Nanobody variants against an ArsR family transcriptional regulator

The target is an ArsR family transcriptional regulator from Peptoniphilus, or possibly one domain of it.

Target sequence: MDLEKIKEEVDKFTRDEKVLNHLSGIFKVLADPTRLRIIYTLSMGELCVTDISETLEMTQSSISHQLAILKSRDLIKVRKVGRKSYYSLDDDHVLSLFEGGYEHASHKH

Starting nanobody, numbered sequentially along the chain: EVQLVESGGGLVQPGGSLRLSCAASGFPLRVKVMSWVRQAPGKGLEWIGRIVLLGGTFYNPSLKSLVTISRDNSKNTLYLQMNSLRAEDTATYYCARVAINARQNEPNLIYLDYWGQGTTVTVSS

Backbone model:
Amino acid sequence: MDLEKIKEEVDKFTRDEKVLNHLSGIFKVLADPTRLRIIYTLSMGELCVTDISETLEMTQSSISHQLAILKSRDLIKVRKVGRKSYYSLDDDHVLSLFEGGYEHASHKH
Amino acid sequence: EVQLVESGGGLVQPGGSLRLSCAASGFPLRVKVMSWVRQAPGKGLEWIGRIVLLGGTFYNPSLKSLVTISRDNSKNTLYLQMNSLRAEDTATYYCARVAINARQNEPNLIYLDYWGQGTTVTVSS
């Protein structure tokens, strides 16, 4: 094992402070059961706040608050059609993060 | 590159059963919503059903009792089991990948972003 090469790789990762901080923020946002329920709901396609609220049996104001948190880390995006806003997962990477975490959680315990 | 290849079609007698396969490459099946669709000769596309990330399945109500969708994530392969086949089940069968921005309305074929070439099933005596 070449420990000096390993140190160099870690230093490259660490010096990209913007990416490291963003990555940390993504996992912090994902560390919430309600937001995970929203992500899974949107994994099946886009929905407006009303439909998410009905699906999860939560108030629209609570769902809107959670959507704002998810959007702040680019985990979801919004498409506006008239007065309605439709939310979807930002891209395929969000699906991969969810499935990877779920697979690990379900197989280890 | 995303590819979907269906197989397992052929000639089957009425009342018979058949399992179709869809081999996926370029992405893991376990991270996408996948659909089966068919097209009978001279007819439009008919949505059969979909499988979502955690394995739940949703079916066209008119076909629900006749079909079962499953997948094997270790083989990256999607399956369609068909039973009690009838002449009207003669069609080309496609697997397709559902786009992340697909609406969650009942079957919306315009949100299928990658399609296989199809496999033909003929139900005839």

All structures and binding effects here are predicted by computation, and none is measured.

1. Q: What happens when the starting nanobody takes I100->N in CDR3? A: Predicted affinity decreases. Binder I100 rests against the target's L89, D91 and L95, whereas the asparagine variant cannot be placed on the target with confidence. A polar amide is probably a poor partner for the two leucines. The starting design remains the parent, the design on which the next replacement is made.

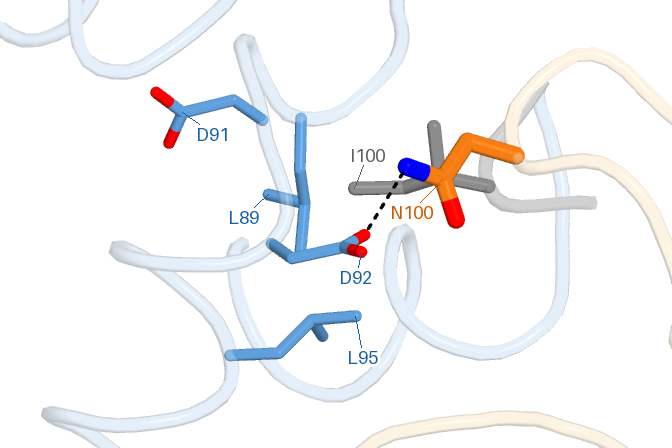
I100->N beside target L89, D91, D92 and L95, with the old side chain gray, the new one orange and target residues blue. Each close-up shows one of several predicted models, with close polar atoms joined by dashes; some don't hold up in repeat predictions, and the text doesn't count them.

2. Q: How does V31->I in CDR1 fare? A: It is predicted to bind more tightly. Valine touches target E99; isoleucine keeps that contact and also reaches L95 on the same helix. Binder L53 gains contacts with target F98 and E99 too. The extra carbon seems to improve the fit along this helix, and I31 is carried forward.

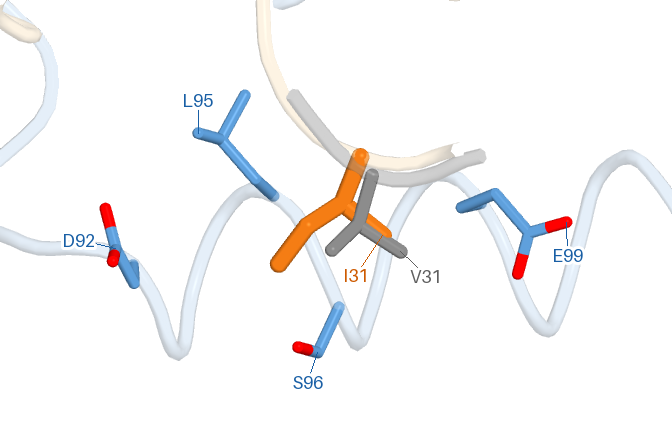
V31->I with target D92, L95, S96 and E99.

3. Q: What does R103->P do in CDR3? A: It brings a predicted gain. The arginine lies against target E46 and Y86 and hydrogen bonds to Y86, but it also puts a positive charge near target R79. Proline only grazes E46. Relief from charge repulsion, perhaps helped by a stiffer loop, may outweigh the lost contacts. This variant becomes the parent.

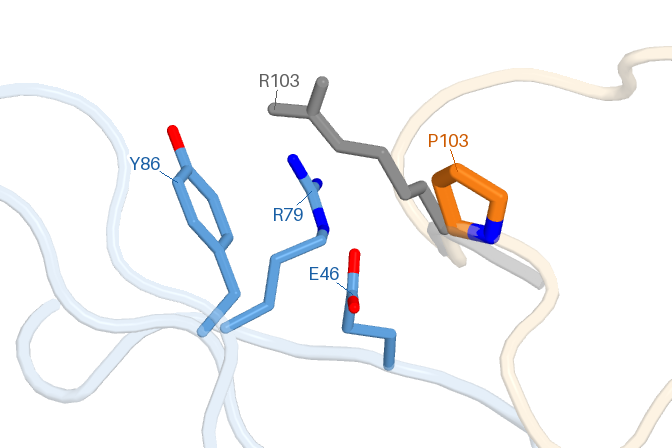
R103->P with target E46, R79 and Y86.

4. Q: In CDR2, what follows from F58->L? A: The variant is less likely to bind, by the model. The phenylalanine ring sits against target M44, while leucine makes no lasting contact with the target. Both are hydrophobic, so the ring's reach and broad face are probably what suit the methionine. The parent keeps F58.

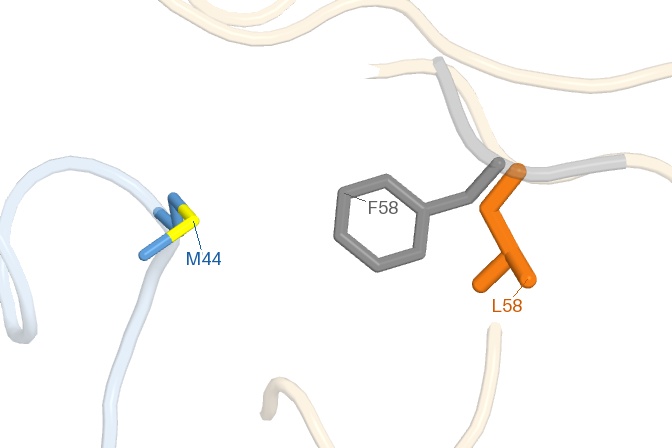
F58->L with target M44.

5. Q: How does L53->H, also in CDR2, compare with the parent? A: It is far inferior by the score. In the current parent, L53 leans on target F98. Histidine meets target Y40 instead, and a salt bridge appears between binder R97 and target D92. These new contacts apparently cannot make up for trading a nonpolar partner of F98 for a polar ring. L53 stays.

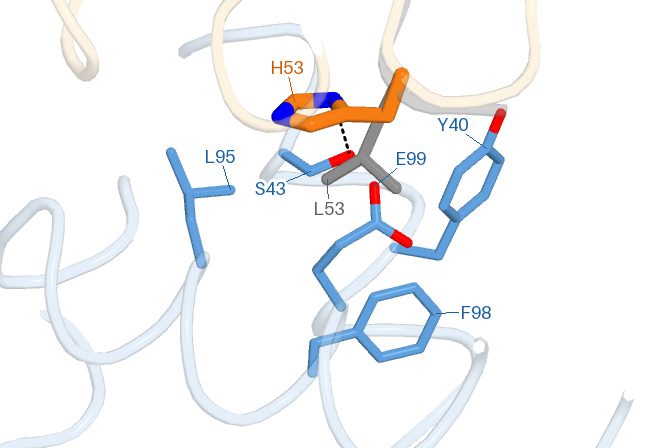
L53->H with target Y40, S43, L95, F98 and E99.

6. Q: What if N101->Q lengthens a CDR3 side chain by one carbon? A: The result is a predicted loss. Asparagine and glutamine both just brush target E46 and S88, so the contacts do not explain the difference. The parent retains N101.

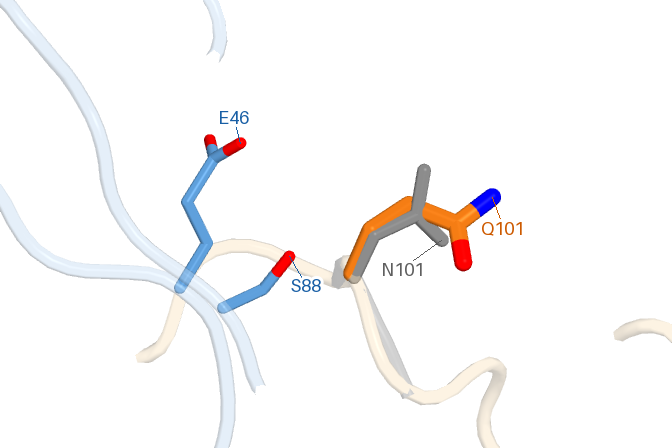
N101->Q with target E46 and S88.

7. Q: What is the effect of L54->M in CDR2? A: The nanobody is predicted to bind more weakly. Either side chain lies against target Y40 and Y102, and the variant even adds a salt bridge from binder R97 to target D92. The contacts give no clear reason, though branched leucine may fit the two rings better than flexible methionine does. L54 is kept.

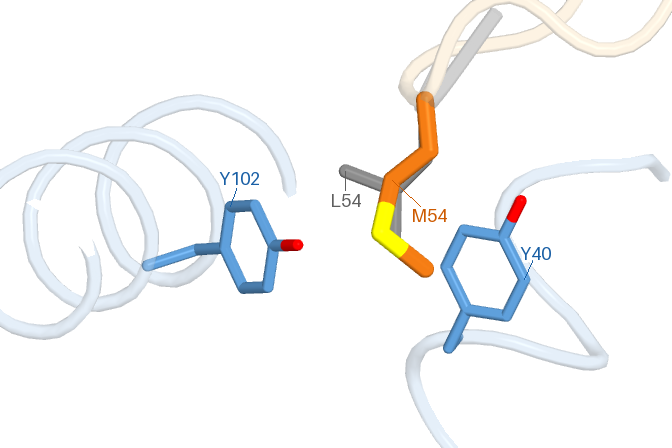
L54->M with target Y40 and Y102.

8. Q: Where does L53->D leave the design? A: Predicted affinity decreases sharply. Leucine covers part of target F98, but with aspartate the model finds no reliable arrangement of the complex. Burying a carboxylate against an aromatic ring means stripping away its water with no opposite charge in return, which plausibly accounts for the result. The parent is unchanged.

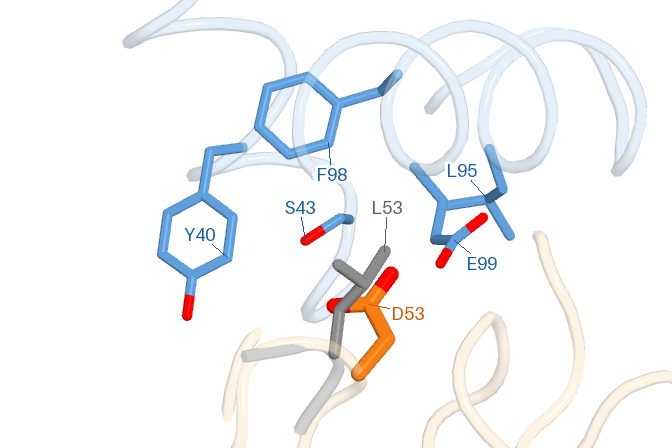
L53->D, with the variant overlaid on the parent's pose, beside target Y40, S43, L95, F98 and E99.

9. Q: What comes of R97->Y at the base of CDR3? A: The variant is much less likely to bind, by the model. Arginine makes only glancing contact with target D92, and tyrosine has no stable contact with the target. So small a difference hardly explains so large an effect. The positive charge may matter near the acidic D92, or arginine may support the shape of the loop. R97 stays.

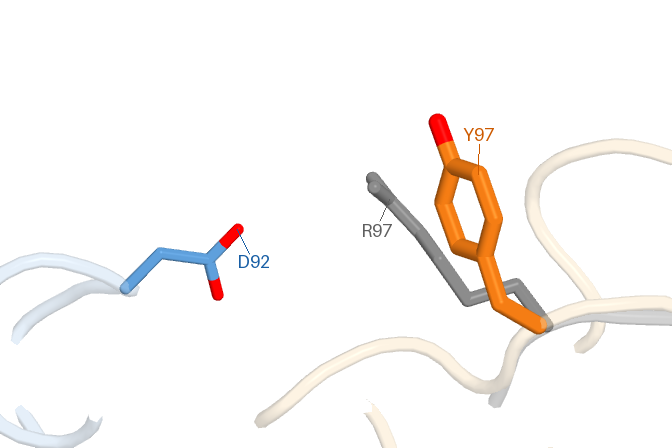
R97->Y with target D92.

10. Q: How does the design respond to L53->Y? A: With a predicted loss. Where leucine contacts target F98, tyrosine spreads across Y40, F98, E99 and Y102 and hydrogen bonds to E103. Elsewhere, however, binder F58 loses its contact with target M44. The bulky ring may shift the binder enough to spoil a neighbouring patch, so a longer set of local contacts need not mean a better interface. The parent keeps its leucine.

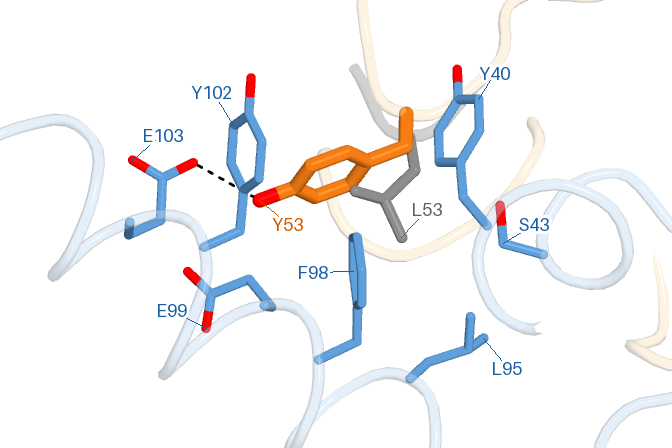
L53->Y with target Y40, F98, E99, Y102 and E103.

11. Q: What happens when N101->E puts a negative charge in CDR3? A: The variant is inferior by the score. Asparagine scarcely meets target E46 and S88, while glutamate lies against target K77 and forms a salt bridge with it. An exposed salt bridge often yields little, because water already satisfies both charges. Since glutamine also does worse here, the loop may prefer the shorter asparagine, which is retained.

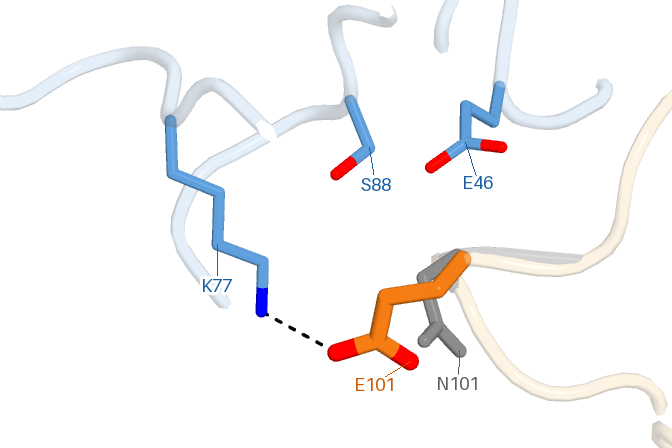
N101->E with target E46, K77 and S88.

12. Q: What does R30->V do in CDR1? A: Predicted affinity increases. Arginine both touches target E99 and forms a salt bridge with it; valine keeps the touch without the bridge. The contacts alone do not account for the gain, but holding a long, flexible arginine in place may cost more than the charge pair returns. V30 joins I31 and P103 in the parent.

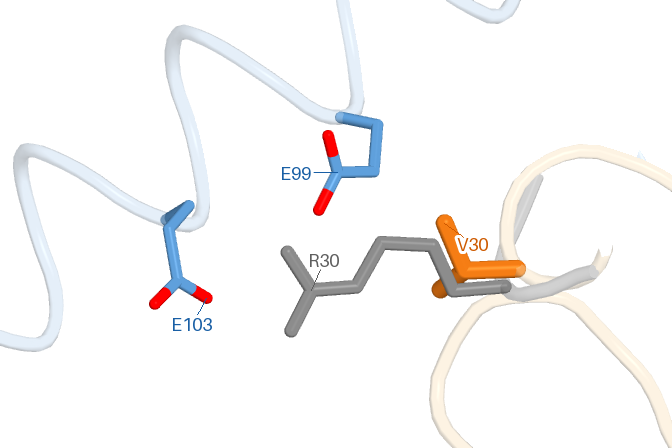
R30->V with target E99 and E103.

13. Q: Two positions along, how does K32->N fare? A: It causes a large predicted loss. Lysine lies against target D92 and makes a salt bridge to it, whereas the short, neutral asparagine hardly reaches that residue. Unlike the pair given up in the previous step, this one appears to matter a great deal. K32 is kept.

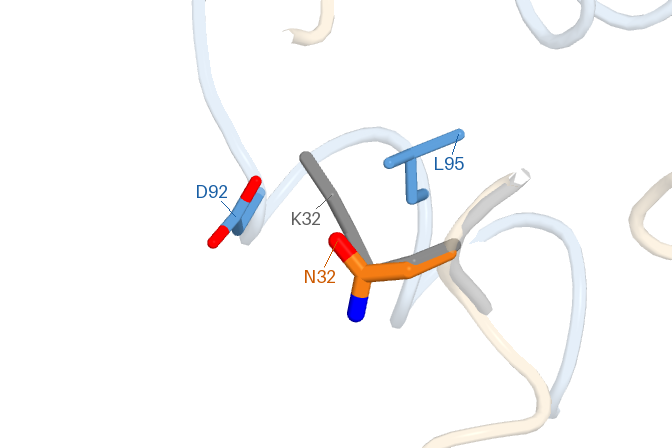
K32->N with target D92 and L95.

14. Q: What follows from P103->L in CDR3? A: The variant is predicted to bind more weakly. Proline only skims target E46, while leucine settles against target Y86. Binder N105 gains a hydrogen bond to target D51, but binder V33 loses contact with target M44. These shifts elsewhere suggest that proline serves by shaping the loop and the way the binder sits. P103 stays.

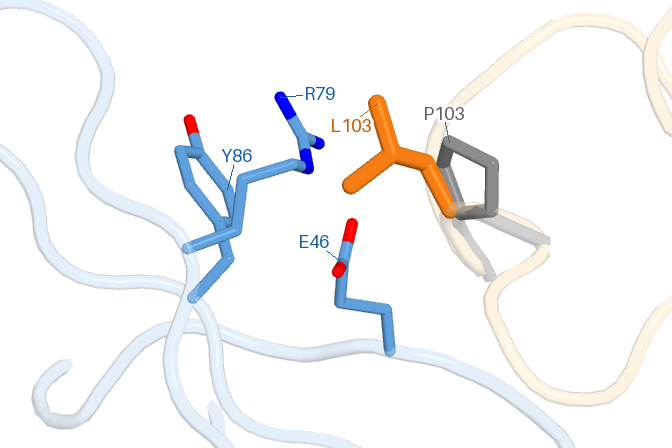
P103->L with target E46, R79 and Y86.

15. Q: How does K32->Q compare with the parent? A: It is less likely to bind, by the model. Glutamine offers target D92 a hydrogen bond in place of lysine's packing and salt bridge. The loss is smaller than with asparagine, which suggests that reaching D92 has some value and reaching it with a positive charge has more. The parent retains lysine.

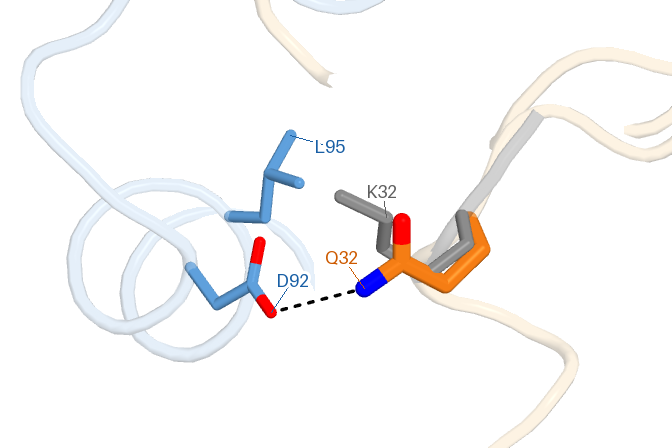
K32->Q with target D92 and L95.

16. Q: What is the effect of N105->T in CDR3? A: Predicted affinity is about the same. Asparagine has no persistent contact with the target, and threonine only brushes target L47 and D51. Neither seems to contribute much to the interface, and the parent keeps N105.

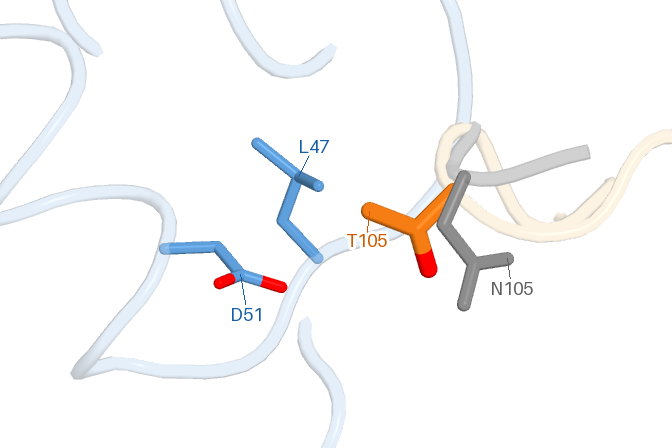
N105->T with target L47 and D51.

17. Q: What happens when Q104->A shortens the neighbouring side chain? A: The variant is roughly level with the parent by the score. Glutamine's side chain hydrogen bonds to the backbone of target T41 and G45. Alanine loses those bonds, but still fits against target M44, G45 and L47 and keeps the backbone-to-backbone hydrogen bond with E46. Binder N105 also gains contact with target L47 and a hydrogen bond to D51. The backbone may do much of the work here, or the new contacts may offset the lost ones. Q104 remains.

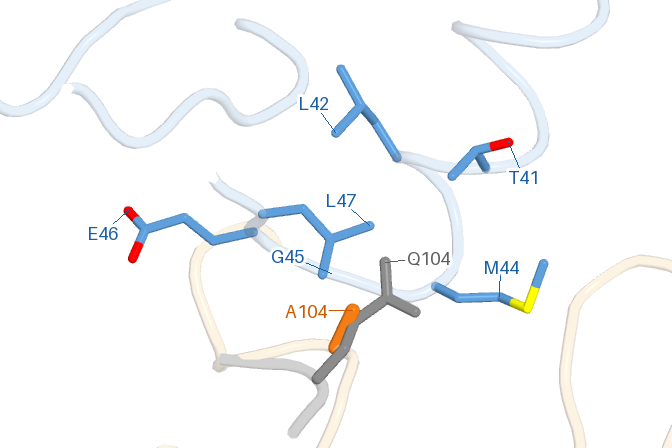
Q104->A with target T41, L42, M44, G45, E46 and L47.

The best design of the series carries R30->V, V31->I and R103->P. It is predicted to bind far more tightly than the starting nanobody, and its interface is modelled with confidence.

Final nanobody: EVQLVESGGGLVQPGGSLRLSCAASGFPLVIKVMSWVRQAPGKGLEWIGRIVLLGGTFYNPSLKSLVTISRDNSKNTLYLQMNSLRAEDTATYYCARVAINAPQNEPNLIYLDYWGQGTTVTVSS

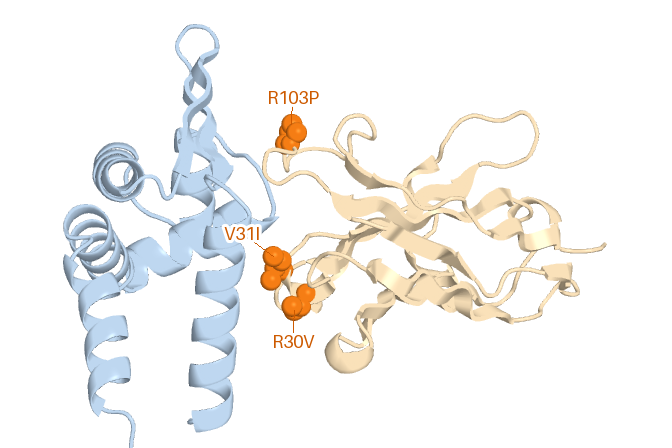
The whole final complex, with the target pale blue, the binder pale orange and the side chains that differ from the start as orange spheres.

What, then, does this target want from a binder? The predictions favor nonpolar side chains against its helices: binder V30 on target E99, I31 on L95 and E99, L53 on F98 and E99, and L54 on Y40 and Y102. Binder V33, V52 and the aromatic F58 gather around target M44, and binder I100 covers target L89, D91 and L95. Near target D92 they favor positive charge, with lysine at binder position 32 and, for less clear reasons, arginine at 97.

Along the target loop from G45 to L47, the favored design makes backbone hydrogen bonds from binder positions 102 and 104, with asparagine at 101 and proline at 103. Alanine at 104 and threonine at 105 are each tolerated. The predictions argue against polar residues at binder positions 53 and 100, a bulky ring at 53, methionine at 54, leucine at 58, a neutral amide at 32, and arginine close to target R79. An added contact or salt bridge is best judged by what happens to the rest of the interface.